Interviewer: The site centres on a serine at the start of a helix, the residue where carrier domains typically bear their phosphopantetheine arm. It belongs to a carrier domain-containing protein from Streptomyces.

The target: MSEATHQSAVETMTPTESVLAQMWRDLLGRPDIRSGDDFFEAGGTSLTAIKLLQRVEKRFGADVLSPDTLYEDPRLGSLARAIDGAGGRG

The starting minibinder: DEEERRELEEAIEEEEREFEEFPAEVLEQNRKHYEEIQSLIKSFKEKLYALASEIRRKAKSGRLSKKERKEALKELRLFLIKFMSDLWKLAKQ

Predicted complex (target, then binder):
Amino acid sequence: MSEATHQSAVETMTPTESVLAQMWRDLLGRPDIRSGDDFFEAGGTSLTAIKLLQRVEKRFGADVLSPDTLYEDPRLGSLARAIDGAGGRG
Amino acid sequence: DEEERRELEEAIEEEEREFEEFPAEVLEQNRKHYEEIQSLIKSFKEKLYALASEIRRKAKSGRLSKKERKEALKELRLFLIKFMSDLWKLAKQ
């Protein structure tokens, strides 16, 4: 019986978190992105934040993530959950 | 402390530079709304510099705690993100 690797980084991220983490790495130039990381504490600015929102809209659809949501809780996992919750609105 | 004030100043300066960069990108990519976008940029530029000036003045006077400086920067960033989001949505029409 084969079983998925139990490496902590892989097992702790949902598909949406993984996509977002890659966006964060591209925008922030950092390889070490984790679910609990705060976008602005990781080096985000207003410019990289709007670019993140643009990428999220292109990848996941309009109205899945807003400036207010990003401001209220800019952690990777929280943003991913917000995206997943909104994506069912279709 | 002086290092924290310097960090706040650098963060404000970075946000001001980014304000110049993003609207220029929008204008270059969207000629349909050129005059409307320019008008919004001019109006928000005035508001941005007024807000940044207020934060700088309070920080220079020593009246901002570390927590208050962090919150002021977050509010500045929220202002800019909302402006850039509105601008981007207008450009898509």

How do they meet?

Designer: The binder's first helix lies against the target's Thr45, Leu47 and that serine, Ser46. Its third helix covers target residues from Phe40 to Tyr71, including Ile50 and Pro67. All structures and outcomes here are predicted by a model, with no measurement of binding behind them.

Interviewer: What comes of glutamine in place of Glu18 and lysine in place of Glu25, both on the binder's first helix?

Designer: Predicted binding is weaker. Gln18 keeps the hydrogen bonds to the target's Thr45 and Leu47 backbone but loses the packing, and binder Phe22 leaves Ile50. Position 25 makes no lasting contact either way. The blame can't be divided between the changes.

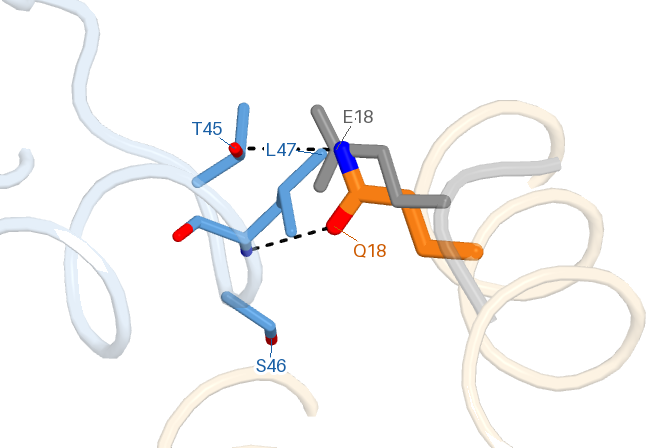
Glutamine (orange) in place of Glu18 (gray), with the target's Thr45, Ser46 and Leu47 (blue). The close-ups each come from a single predicted structure, whose polar contacts are dashed; the description keeps to bonds found in a majority of the models.

Interviewer: And aspartate in place of Glu15, with serine in place of Lys74 on the third helix?

Designer: Computed binding goes down sharply, leaving no reliable pose. Glu15 normally hydrogen-bonds to the side chain and backbone of target Ser46, while Lys74 only grazes Tyr71. Aspartate may be too short, though neither change is tested alone.

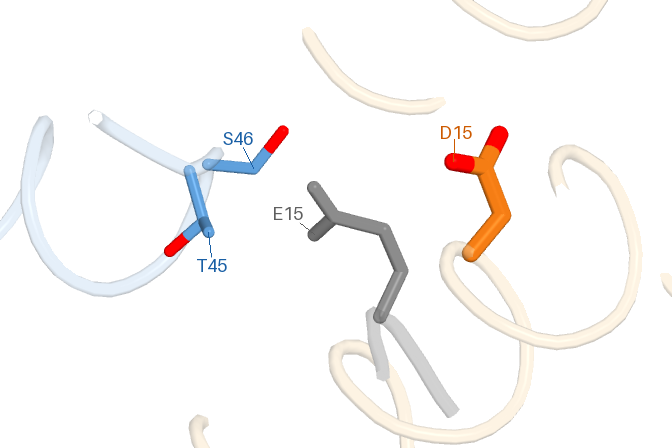
Aspartate in place of Glu15, beside target Thr45 and Ser46.

Interviewer: Aspartate in place of Glu14, plus leucine in place of Phe22?

Designer: That is a far poorer predicted binder, with no dependable placement. Glu14 ordinarily rests on target Thr45, and Phe22 on Leu47 and Ile50. Both side chains shrink, so either could be responsible.

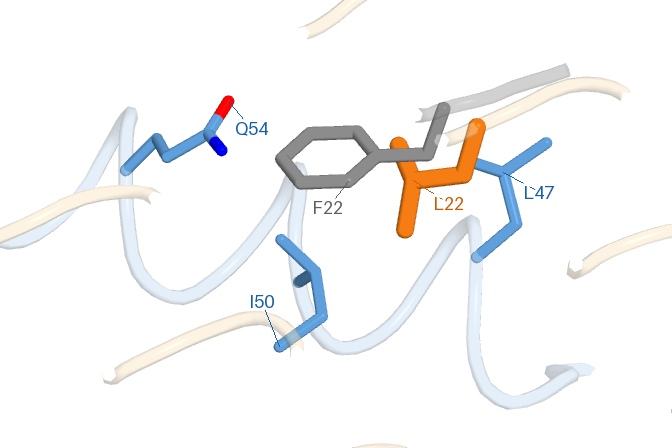
Leucine in place of Phe22, near target Leu47, Ile50 and Gln54.

Interviewer: What about asparagine in place of Glu18?

Designer: The modelled interaction gets much stronger, and this becomes the working design. Asn18 still hydrogen-bonds to target Thr45 and packs against Leu47, while giving up the backbone bond. A short, neutral amide may fit this spot more comfortably than a long acid.

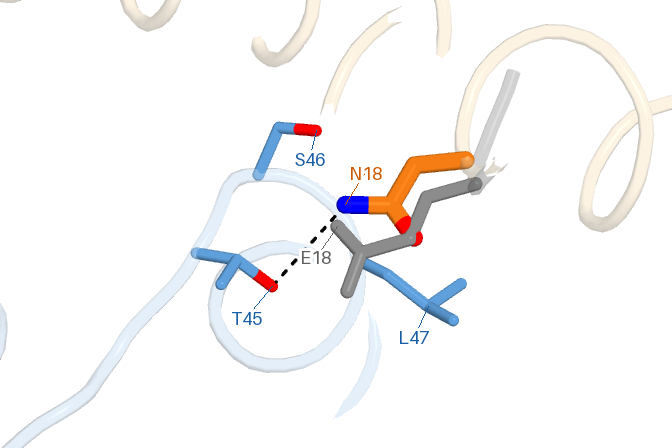
Asparagine in place of Glu18, with target Thr45, Ser46 and Leu47.

Interviewer: On the third helix, aspartate in place of Arg77 and arginine in place of Lys92?

Designer: The predicted effect is strongly negative, and the pose becomes uncertain. In the working design, Arg77 brushes target Phe40 and the stretch from Gly44 to Ser46, and Lys92 forms a salt bridge with Glu57. Reversing the charge at 77 is the harsher change, but it isn't isolated.

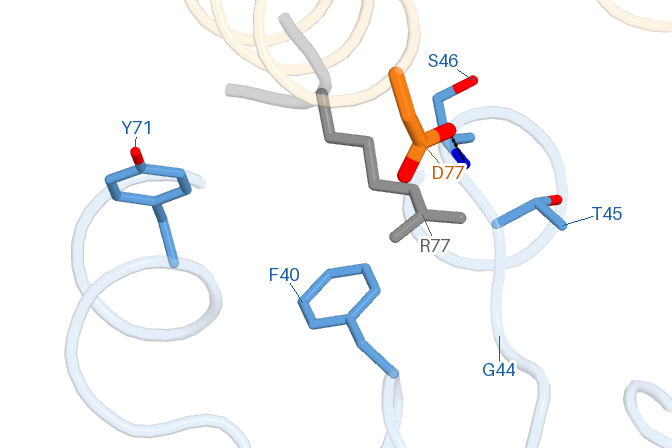
Aspartate in place of Arg77, near target Phe40, Gly44, Thr45, Ser46 and Tyr71.

Interviewer: Valine in place of Phe22, by itself?

Designer: Predicted binding is much weaker, and the model finds no convincing arrangement. Valine is hydrophobic too, but probably too small to cover target Leu47 and Ile50 as the ring does.

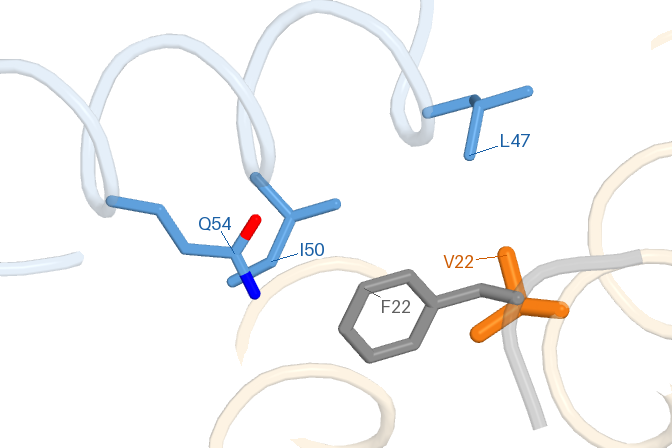
Valine in place of Phe22, facing target Leu47, Ile50 and Gln54.

Interviewer: And alanine in place of Ile81, on the third helix?

Designer: Computed binding goes down steeply. Ile81 nestles among target Phe40, Ser46, Ala49 and Pro67, whereas alanine loses Phe40 and only skims the rest. That likely leaves a central cavity, which new packing between binder Glu15 and Thr45 doesn't offset.

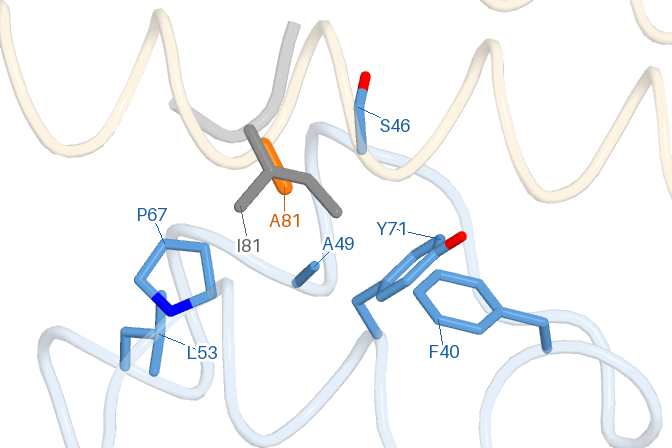
Alanine in place of Ile81, amid target Phe40, Ser46, Ala49, Leu53, Pro67 and Tyr71.

Interviewer: Histidine in place of Lys92, near the binder's end?

Designer: The modelled interaction gets weaker. The salt bridge to target Glu57 disappears, presumably because histidine is shorter and mostly uncharged, although binder Glu14 picks up packing on Thr45.

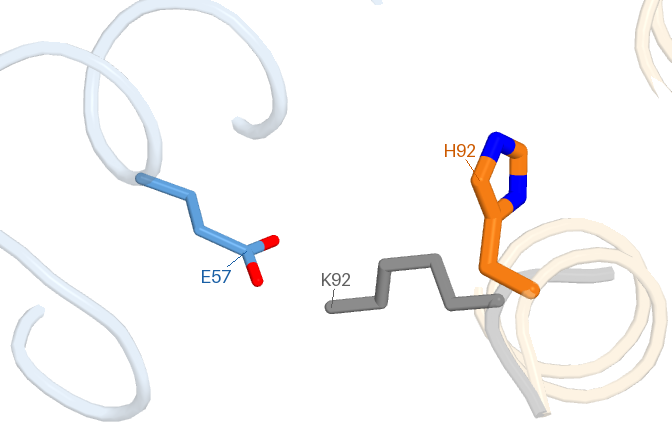
Histidine in place of Lys92, with target Glu57.

Interviewer: How does phenylalanine in place of Met84 fare, on the third helix?

Designer: It makes a far better predicted binder and is carried forward. Both side chains lie on target Ser46 and Ile50, but the rigid ring may fill the space more fully. Hydrogen bonds also appear from binder Asn18 to Ser46, and from binder Lys74 to the backbone of Tyr71.

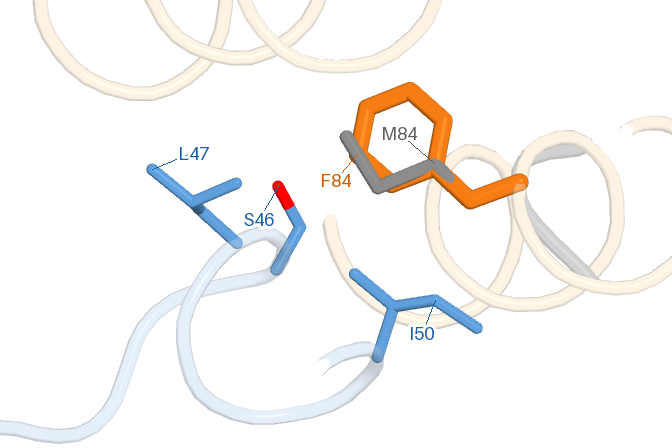
Phenylalanine in place of Met84, against target Ser46, Leu47 and Ile50.

Interviewer: Threonine in place of Asn18?

Designer: The predicted effect is negative. Threonine keeps the hydrogen bond to target Ser46 and the packing on Leu47, but drops the bond to Thr45. Asparagine's amide seems better able to bridge the neighbouring residues.

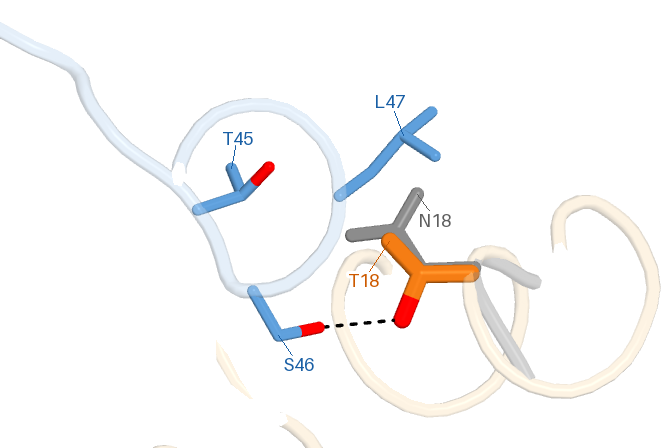
Threonine in place of Asn18, beside target Thr45, Ser46 and Leu47.

Interviewer: Aspartate in place of Asn18, together with asparagine in place of Arg77?

Designer: Predicted binding is far weaker. Asp18 stays on target Leu47 without bonding to Thr45 or Ser46, and Asn77 loses arginine's packing on Phe40. Other contacts go too, including the working design's salt bridge from Glu25 to target Lys51. Either change could be the cause.

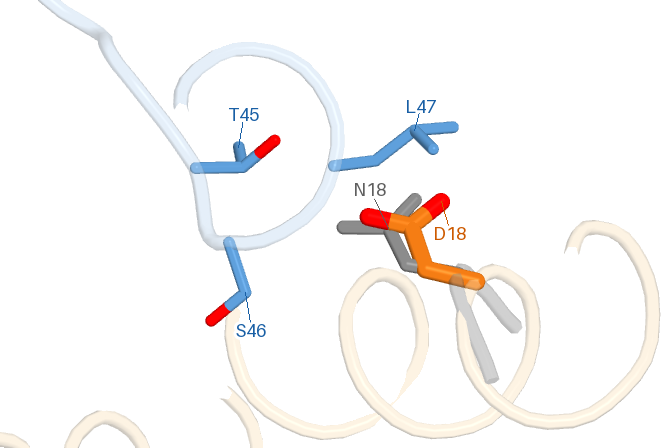
Aspartate in place of Asn18, near target Thr45, Ser46 and Leu47.

Interviewer: Tyrosine in place of Phe22?

Designer: Computed binding is about level, so phenylalanine stays. The ring still covers target Leu47 and Ile50, and packing on Gln54 becomes a hydrogen bond. Against that, the bonds from binder Asn18 to Ser46 and binder Lys74 to Tyr71 are lost.

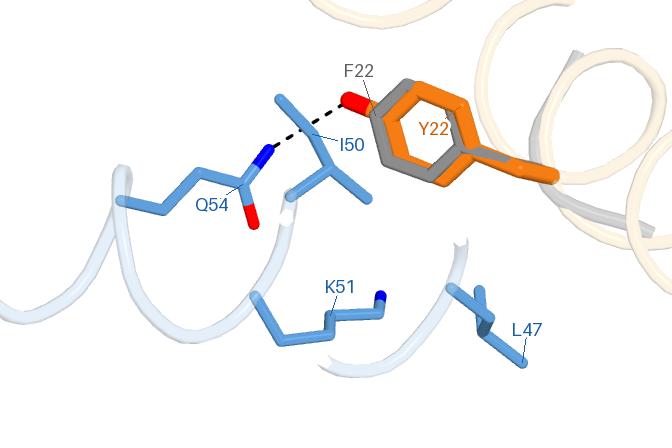
Tyrosine in place of Phe22, with target Leu47, Ile50, Lys51 and Gln54.

Interviewer: And leucine in place of Phe22, this time alone?

Designer: The modelled interaction gets much weaker. Leucine touches target Leu47 but no longer Ile50 or Gln54, and binder Glu25 and Lys74 lose their polar links. Taken with valine and tyrosine, this suggests the position needs an aromatic ring's breadth.

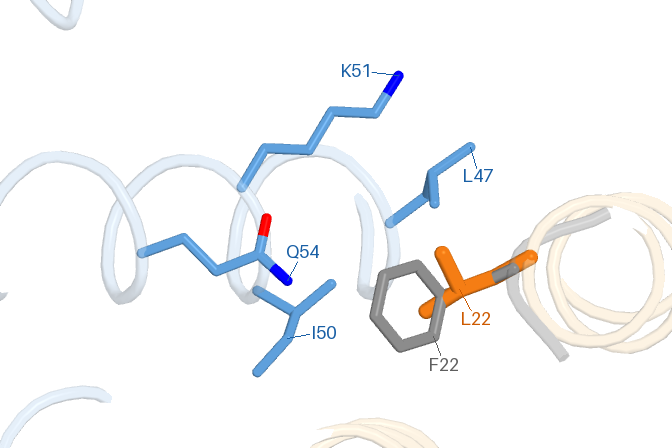
Leucine in place of Phe22, facing target Leu47, Ile50, Lys51 and Gln54.

Interviewer: On the third helix, phenylalanine in place of Leu78 and tyrosine in place of Ser85?

Designer: Computed binding goes up, and both join the working design. Phe78 adds target Asp68 to leucine's contacts with Pro67 and Tyr71. Tyr85 packs against Ile50, Leu53 and Pro67, a patch serine hardly reaches. Binder Lys89 gains a salt bridge to Glu57, while Lys82 loses its own to Asp68. Fuller hydrophobic coverage plausibly helps, though the credit belongs to the pair.

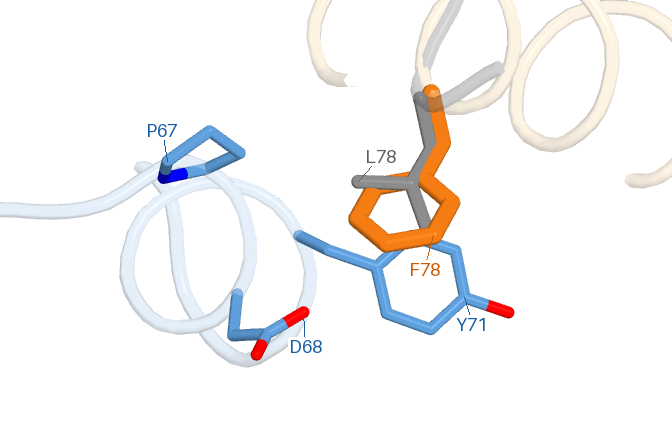
Phenylalanine in place of Leu78, against target Pro67, Asp68 and Tyr71.

Interviewer: Arginine in place of Glu15, and arginine in place of Lys82?

Designer: That variant is a much poorer predicted binder. Arg82 packs on target Pro67 and pairs with Asp68, but Arg15 abandons Ser46. Binder Asn18 also loses Thr45, and the rings at 22, 78 and 84 shift their contacts. I suspect the missing glutamate, without a single change to confirm it.

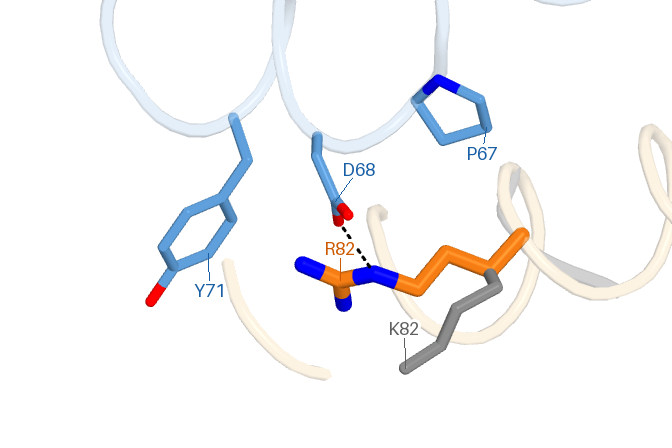
Arginine in place of Lys82, near target Pro67, Asp68 and Tyr71.

Interviewer: Leucine in place of Glu14?

Designer: Predicted binding is essentially unchanged, and the change isn't kept. Either side chain just grazes target Thr45, so little seems to depend on it.

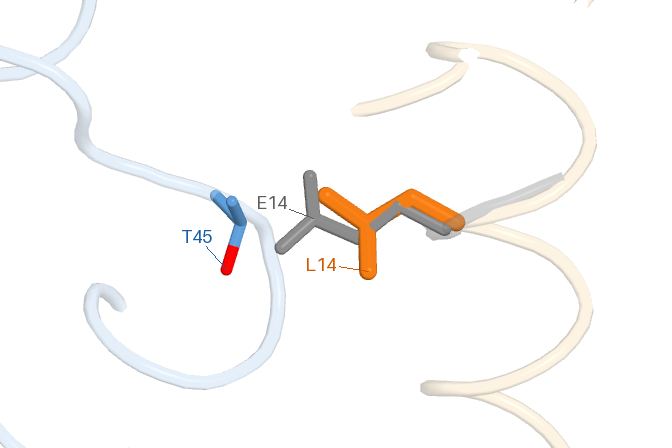
Leucine in place of Glu14, beside target Thr45.

Interviewer: Phenylalanine in place of Tyr85?

Designer: The predicted effect is neutral, and tyrosine remains. Both rings sit on target Ile50, Leu53 and Pro67, so the hydroxyl appears dispensable.

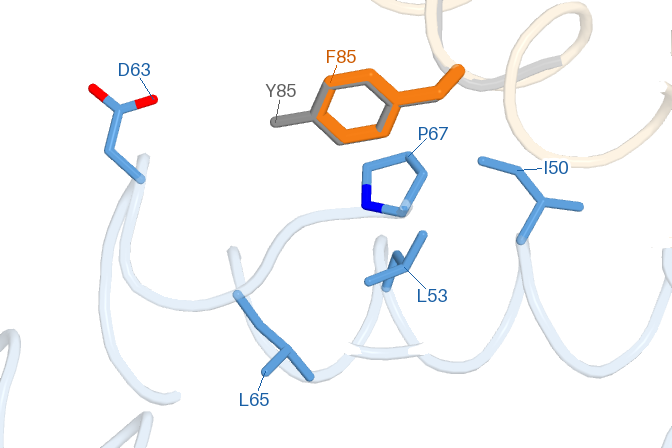
Phenylalanine in place of Tyr85, among target Ile50, Leu53, Asp63, Leu65 and Pro67.

Interviewer: Valine in place of Glu75, on the third helix?

Designer: The modelled interaction holds roughly steady, and Glu75 stays. Valine gives up the hydrogen bond and most of the contact with target Tyr71, and binder Trp88 slips off Leu53. The contacts don't explain why this costs so little.

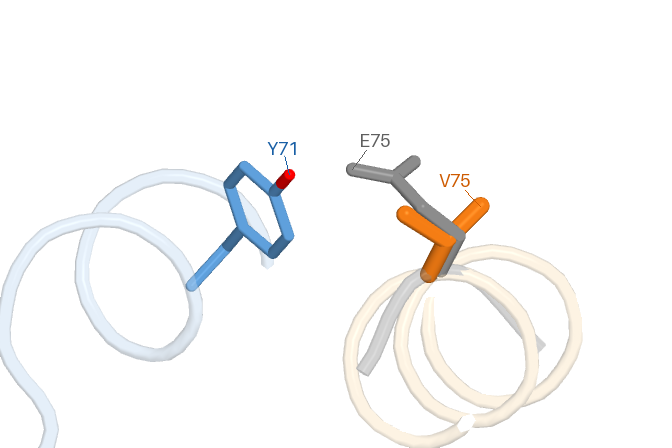
Valine in place of Glu75, next to target Tyr71.

Interviewer: What does tyrosine in place of Phe22 do in the current working design?

Designer: Computed binding hardly moves, so the working design stands. Tyrosine again keeps target Leu47 and Ile50 and hydrogen-bonds to Gln54, while binder Trp88 gains contact with Ile50.

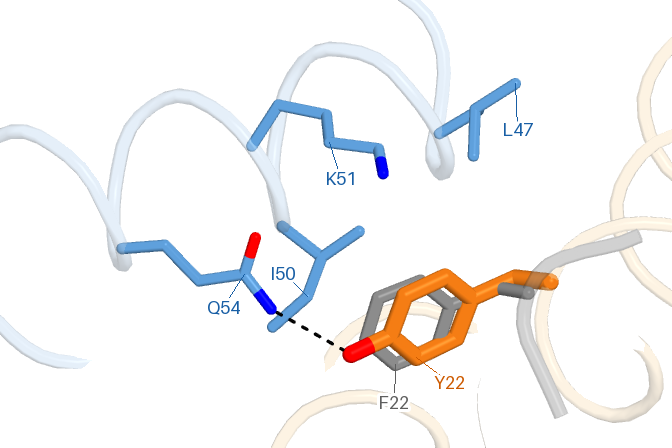
Tyrosine in place of Phe22, near target Leu47, Ile50, Lys51 and Gln54.

Interviewer: Which design comes out best overall?

Designer: The one carrying Asn18, Phe78, Phe84 and Tyr85. Its predicted binding is far stronger than the starting design's, with a confidently modelled interface.

Its sequence: DEEERRELEEAIEEEERNFEEFPAEVLEQNRKHYEEIQSLIKSFKEKLYALASEIRRKAKSGRLSKKERKEALKELRFFLIKFFYDLWKLAKQ

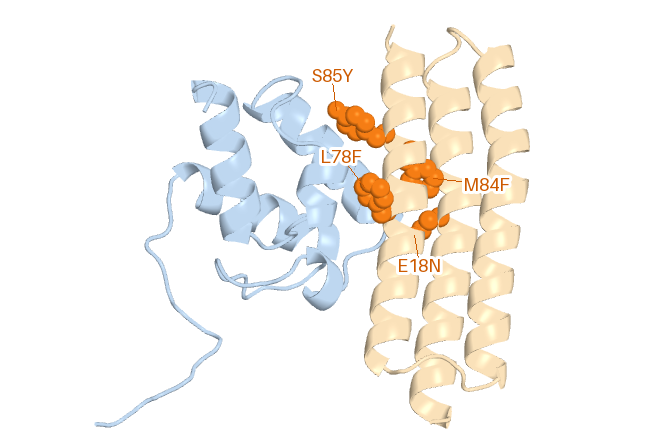
The whole final complex, with the target pale blue, the binder pale orange and side chains that differ from the start as orange spheres.

Interviewer: So what does this target want from a binder?

Designer: The predictions favor polar partners around the target's Thr45 and Ser46: asparagine at binder position 18 and, on less direct evidence, glutamate at 15. Beside them, they favor broad coverage of the target's hydrophobic face, with phenylalanine or tyrosine at 22 and 85, phenylalanine at 84, and isoleucine at 81. Phe78 over Pro67 and Tyr71 is supported only together with Tyr85. At the edge, Trp88 lies over target Leu53, and lysines at 89 and 92 pair with Glu57. Positions 14 and 75 tolerate the substitutions tried alone there.

They argue against smaller side chains at 22 or 81, threonine at 18 and histidine at 92. Replacing Glu15 or Arg77 also looks risky, though each is only tested alongside another change.